Interviewer: What is the target?

Designer: An HD domain-containing protein from Eubacteriales, possibly just one domain of it. Every structure and binding effect here is computed, not measured.

Interviewer: The target sequence is MKNGELIGEMIAWEEGSPKRINHFLKVYGLAKAIASREQLSSTTMNIVETAAILHDIGIKPCLEKYGSCQGPQQEEEGEKACRALMERCGYTDKEFVDRICWLVAHHHSYDNVQDIDLQILIEADFLVNLDEKQADEAAIEKVRDDHFKTATGKKFLQQLLLSKK

The starting design, an 84-residue minibinder, is MTEAERLRRDLDELLDMADRGAPPEDQFAMVMFLHLVYGPDTPEFAELARRAGLDPRSPDLRRNGPENFEKLAAAYRELRAARS

Co-folded model of the target and the binder:
Amino acid sequence: MKNGELIGEMIAWEEGSPKRINHFLKVYGLAKAIASREQLSSTTMNIVETAAILHDIGIKPCLEKYGSCQGPQQEEEGEKACRALMERCGYTDKEFVDRICWLVAHHHSYDNVQDIDLQILIEADFLVNLDEKQADEAAIEKVRDDHFKTATGKKFLQQLLLSKK
Amino acid sequence: MTEAERLRRDLDELLDMADRGAPPEDQFAMVMFLHLVYGPDTPEFAELARRAGLDPRSPDLRRNGPENFEKLAAAYRELRAARS
Repeated sequence: MKNGELIGEMIAWEEGSPKRINHFLKVYGLAKAIASREQLSSTTMNIVETAAILHDIGIKPCLEKYGSCQGPQQEEEGEKACRALMERCGYTDKEFVDRICWLVAHHHSYDNVQDIDLQILIEADFLVNLDEKQADEAAIEKVRDDHFKTATGKKFLQQLLLSKK
Repeated sequence: MTEAERLRRDLDELLDMADRGAPPEDQFAMVMFLHLVYGPDTPEFAELARRAGLDPRSPDLRRNGPENFEKLAAAYRELRAARS
């Protein structure tokens, strides 16, 4: 398995969308960094990394097909795009592919998150979104208090978003 | 800044996004941000959501982001226009 090769395929899929490509790369880097420090099995680590590379893959087909990006449409198009791309890239483990596709379809479901792989993906995505929005301190603290659970994700939130220069 | 002042700043940005035609993915992100940060617990946001025909307690507010972006923008534009 090569994350670099999968990233190359994501970039080809997202051709013409540098803002989205850069968002994917930031989420991937942060998800990997959080997961590395949370003492996960190698299987769970691989799931987090792979899901992060592909997490927003549904946006482009959703926009092309519908001209908008409503949640249910993005969830459906994300699962289909994720599955097709992974199968094209030679991923043959059905359970692994099913899990990645599930994570891609549900990474916007923030209520009652129980699974560590989804939790880490969500935290990484929030770190990037809060920075890109240039959210103020009160908003960042609200999202931290409501949605961050991992010690590492909270540490990165402090270091990246709440530290003063 | 008070919470009410921060909310109004963010809602002014929402209108700016509507006026410049922000893409649907940015509309989605903005609605998600507003709901996560302000939710049903911020009275001015909860009232705006209800005026827009939305339930401020429902996760569907976030899930149907671009449609609800337009509803929130329309409702806030009316409220701003009503101020003298």

Where does it sit?

Designer: Across several target helices and the loops bearing C69, H108 and Y110. The binder's helix 2 supplies most contacts, while helices 1 and 4 add salt bridges.

Interviewer: Take M32E with E70R. Binder M32, in helix 2, rests against target Y110; E70, in helix 5, has no stable contact.

Designer: The predicted gain is large, and this variant becomes the reference. E32 stays against target Y110 and hydrogen-bonds to target H108. R70 finds no partner, so the carboxylate's new bond is the likelier cause, though neither substitution is isolated.

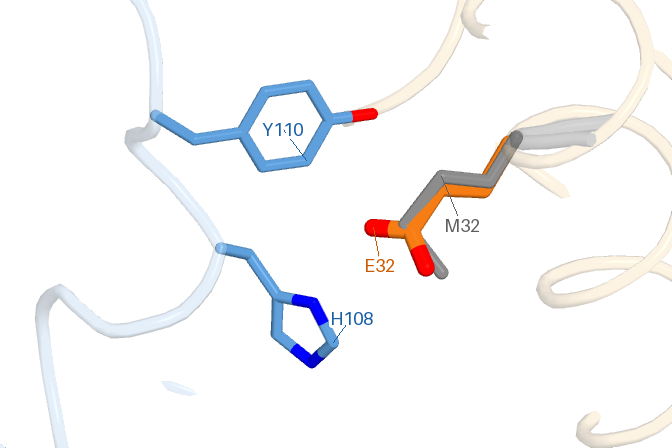
M32E beside target H108 and Y110, with the old side chain gray, the new orange and target residues blue. Each close-up shows one of several predicted models, with close polar atoms joined by dashes; only those that persist from model to model count as bonds in the text.

Interviewer: What about E13Q and F33D? E13, in helix 1, pairs with target K133; F33, in helix 2, lies against target K133, A135 and A139.

Designer: That ranks far lower, with no reliable placement. Putting a charge against a largely nonpolar patch is probably costly, as may be removing the salt bridge.

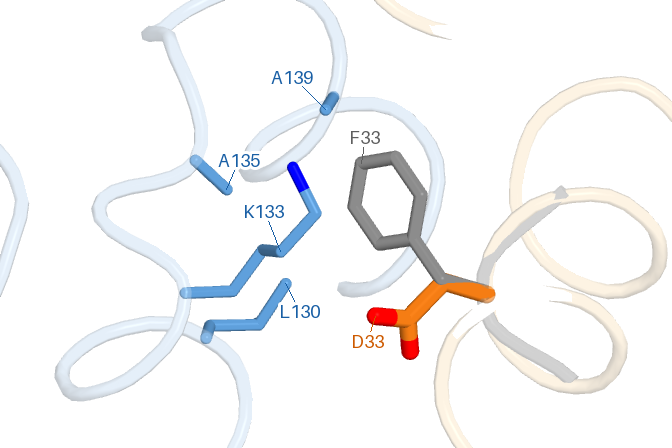
F33D overlaid on the reference pose, with target K133, A135 and A139.

Interviewer: And F33P with R62W? Besides F33's patch, this involves helix 4, where R62 hydrogen-bonds to target Y110 and the H108 backbone, and pairs with target D111.

Designer: Predicted affinity is much lower, and the binding mode is uncertain. Proline may distort helix 2, while tryptophan cannot replace arginine's charge.

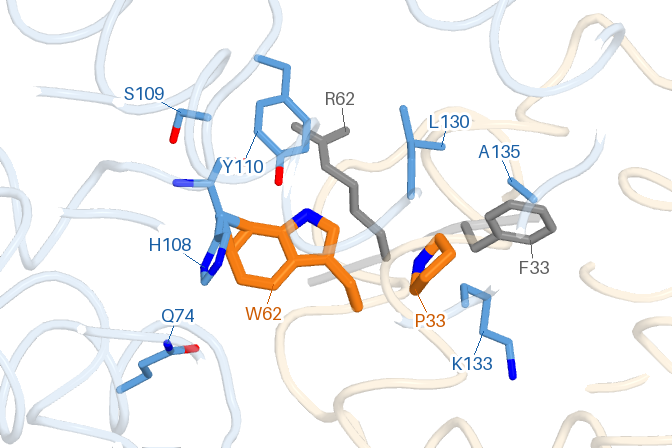
R62W and F33P near target H108, Y110 and K133.

Interviewer: L36W and G65S? L36, in helix 2, nestles against target Y110, F126 and H147; G65, in helix 5, grazes target Q70.

Designer: The predicted effect is negative. W36 hydrogen-bonds to target Y110 and meets F126 and N129, while S65 brushes the target's S68–Q70 loop. But the binder shifts, and its E32 loses target H108. Tryptophan may be too bulky here.

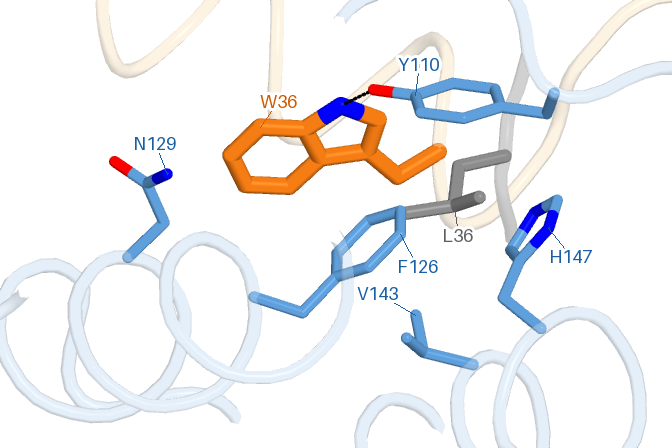
L36W among target Y110, F126, N129 and H147.

Interviewer: Consider P24W with E67S. P24, in helix 2, touches target L63 and S68; E67, in helix 5, skims target Q70.

Designer: A large predicted loss. W24 reaches target R20, I59 and L63, and S67 grazes target S68. The pose moves, breaking binder E25's salt bridge to target R20 and E32's bond to target H108. The large ring plausibly displaces the helix.

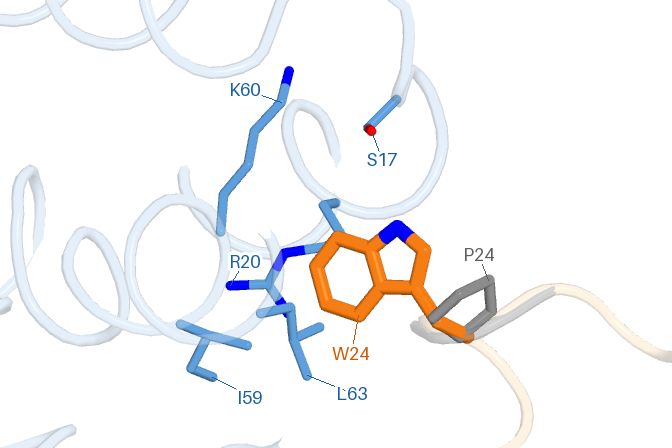
P24W with target R20, I59 and L63, the old binder overlaid on the new pose.

Interviewer: How about R9T and E25P? R9, in helix 1, pairs with target D136, and E25, in helix 2, with target R20.

Designer: They are expected to reduce affinity sharply, and no dependable pose emerges. Both remove charges that complement the target, and proline may also disturb the helix.

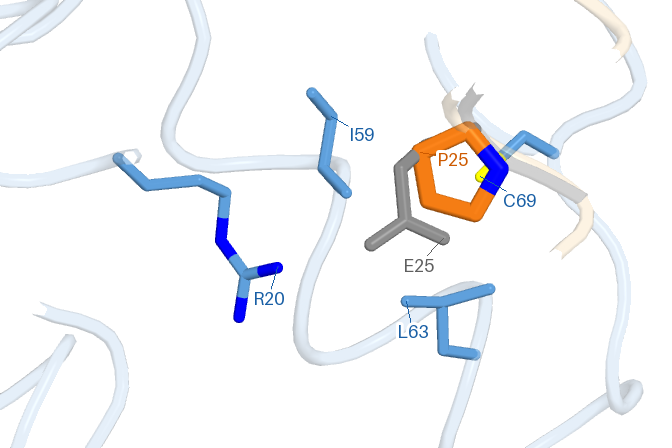
E25P overlaid on the reference pose, near target R20 and I59.

Interviewer: E13R and R63F? E13 pairs with target K133. R63, in helix 4, touches target P72, pairs with target E75 and bonds backbone to backbone with target G71.

Designer: The predicted effect is strongly negative, leaving the placement unresolved. Arginine could be repelled by the target's lysine, and phenylalanine cannot pair with its glutamate.

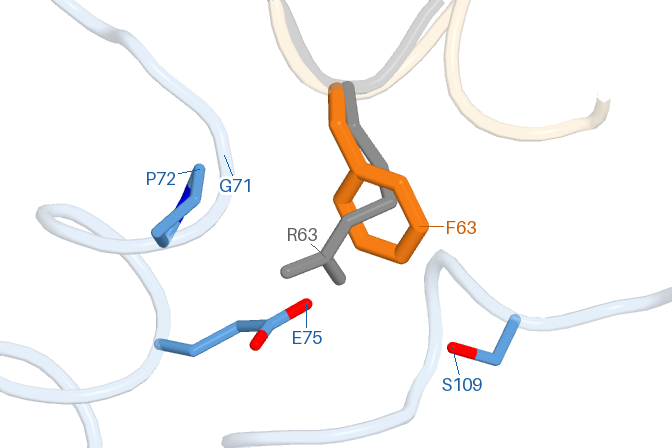
R63F overlaid on the reference pose, with target G71, P72 and E75.

Interviewer: Take Y38R with P66N. Y38, in helix 2, has no lasting contact; P66, in helix 5, leans on target C69 and Q70.

Designer: This ranks higher and becomes the reference. R38 forms a salt bridge with target D136. N66 hydrogen-bonds to the target's C69 and Q70 backbone, and its own backbone bonds to Q70. Unlike proline, asparagine has hydrogen-bond donors, which probably suits this loop, though either substitution could be responsible.

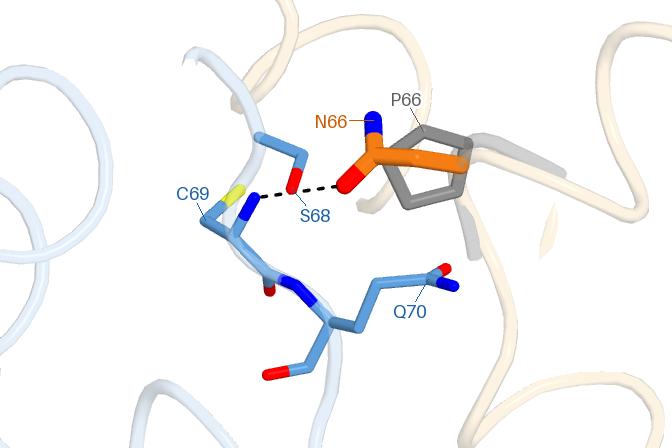
P66N beside target S68, C69 and Q70.

Interviewer: R9Y and D26E? R9 pairs with target D136, while D26, in helix 2, has no consistent partner.

Designer: Predicted affinity is essentially unchanged, so the reference stays. Y9 loses the salt bridge, and the longer E26 gains one with target K19. These may cancel, or binder R6 and R38 may already satisfy target D136.

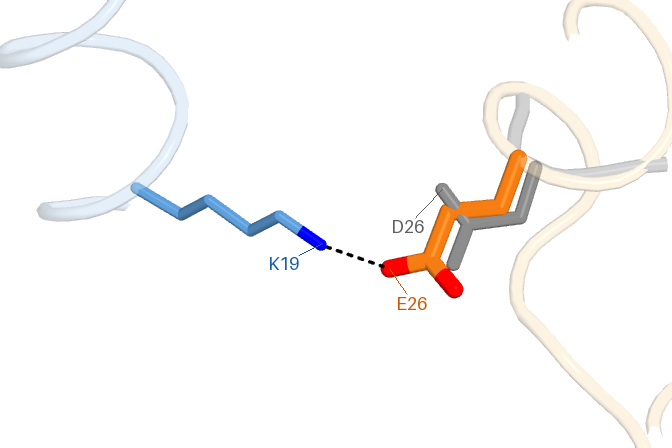
D26E with target K19.

Interviewer: What of A29L with R62Y? A29, in helix 2, makes no stable contact, and R62 now only brushes target H108, Y110 and D111.

Designer: The pair is expected to enhance affinity and is carried forward. Y62 lies against target Y110 and hydrogen-bonds to the target's H108 backbone; L29 lightly touches target H108 and N129. A rigid ring with a hydroxyl may fit better than a flexible arginine, though leucine could contribute.

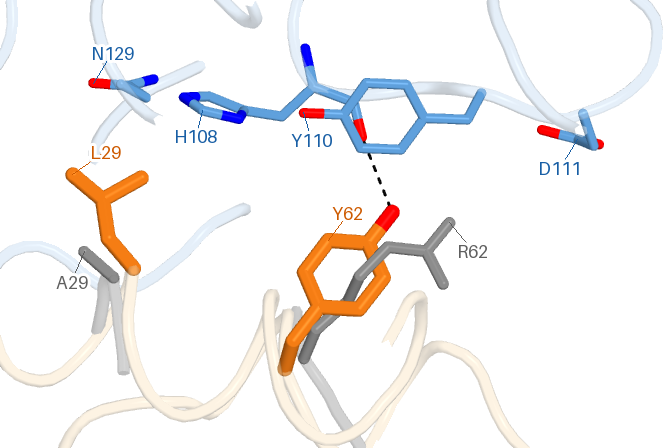
R62Y and A29L near target H108, Y110, D111 and N129.

Interviewer: L29I and E32Q? L29 has those light contacts, and E32 hydrogen-bonds to target H108 and Y110.

Designer: The predicted loss is large. Q32 keeps target Y110 but loses H108, and I29 has no persistent contact. The histidine may prefer a charged acceptor, although isoleucine's branching could also hurt.

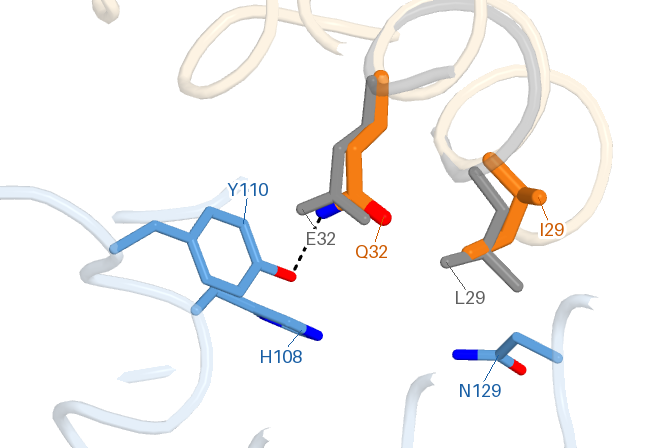
E32Q and L29I with target H108, Y110 and N129.

Interviewer: E3D and Y62V? E3, in helix 1, grazes target A138; Y62 engages target H108 and Y110.

Designer: That variant ranks much lower. D3 loses its slight contact, V62 scarcely reaches target Y110, and binder E32's bond to that tyrosine disappears. Valine probably lacks the needed reach and hydrogen-bonding group.

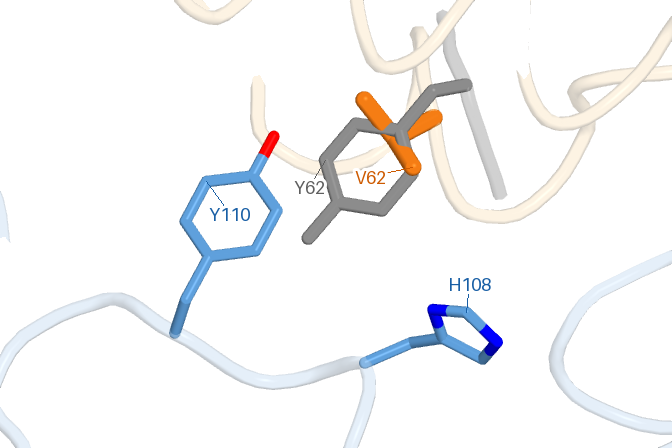
Y62V beside target H108 and Y110.

Interviewer: D41S and N64Y, both in loops? D41 pairs with target K142, and N64 skims target Q70.

Designer: The predicted effect is neutral, and the reference is kept. Y64 settles against target Q70 and P72, but S41 gives up the salt bridge, and binder V37 loses target K142 and V143. The changes may offset each other.

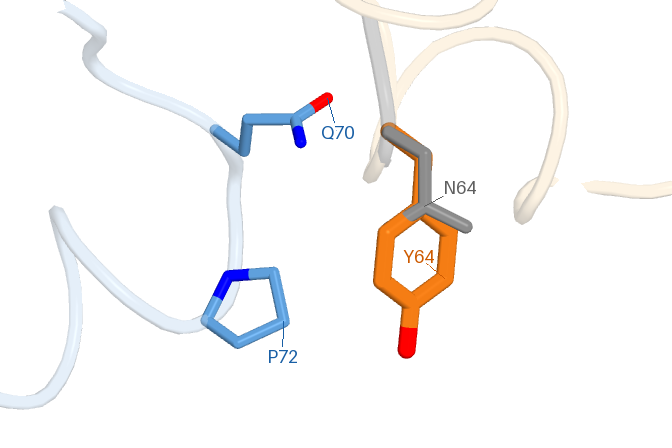
N64Y with target Q70 and P72.

Interviewer: And P24T with D41Y? P24 rests on target L63 and S68; D41 has its bridge to target K142.

Designer: Predicted affinity falls steeply, with no trustworthy pose. Since the D41S variant tolerates losing that bridge, I suspect tyrosine's bulk or the loss of proline's compact, rigid ring.

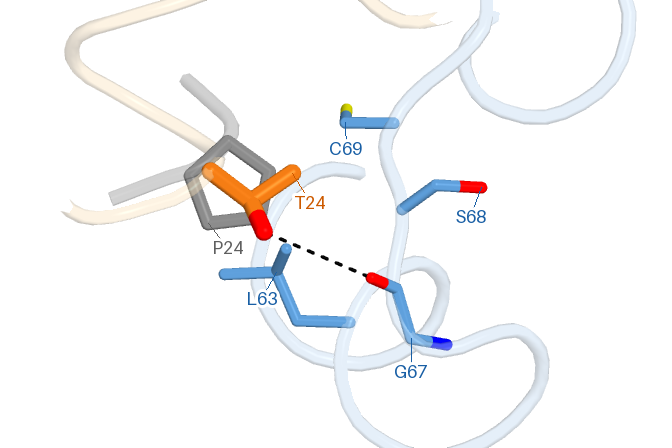
P24T near target L63 and S68.

Interviewer: V37K and N66S? V37, in helix 2, contacts target A139, K142 and V143; N66 bonds to the target's C69 and Q70 backbone.

Designer: Their predicted effect is strongly negative, and the binder's position is unclear. Lysine would bring positive charge beside target K142, and serine may be too short to replace asparagine's bonds.

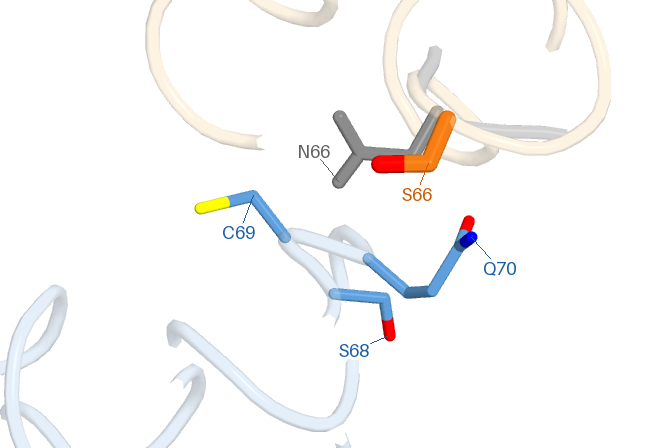
N66S beside target S68, C69 and Q70.

Interviewer: Which design ranks highest overall?

Designer: The one carrying A29L, M32E, Y38R, R62Y, P66N and E70R. It ranks far above the start, with a confidently predicted interface: MTEAERLRRDLDELLDMADRGAPPEDQFLMVEFLHLVRGPDTPEFAELARRAGLDPRSPDLYRNGNENFRKLAAAYRELRAARS

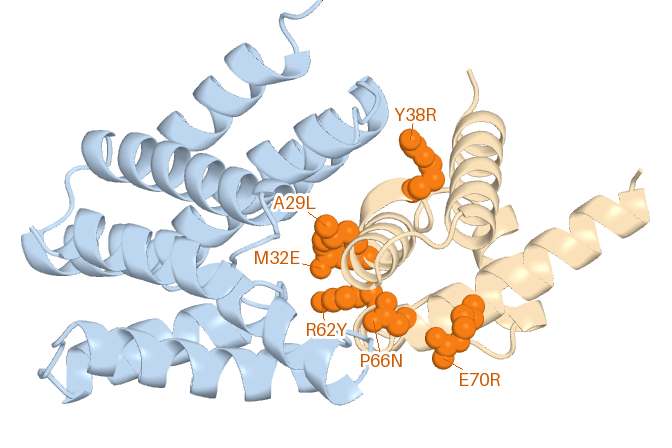
The final complex, target pale blue and binder pale orange, with side chains that differ from the start as orange spheres.

Interviewer: What does this target want from a binder?

Designer: Paired substitutions leave individual credit uncertain, but the predictions favor binder E32 and Y62 hydrogen-bonding around target H108 and Y110, and N66 bonding to the target's C69–Q70 backbone. Along helix 2, they favor compact P24 and nonpolar L29, F33, L36 and V37. Charges should complement: binder E13, E25, R38 and R63 face target K133, R20, D136 and E75, respectively.

They disfavor tryptophan at binder positions 24 and 36, proline at 25 and 33, charge at 33 and 37, a neutral amide at 32, and short side chains at 62 and 66.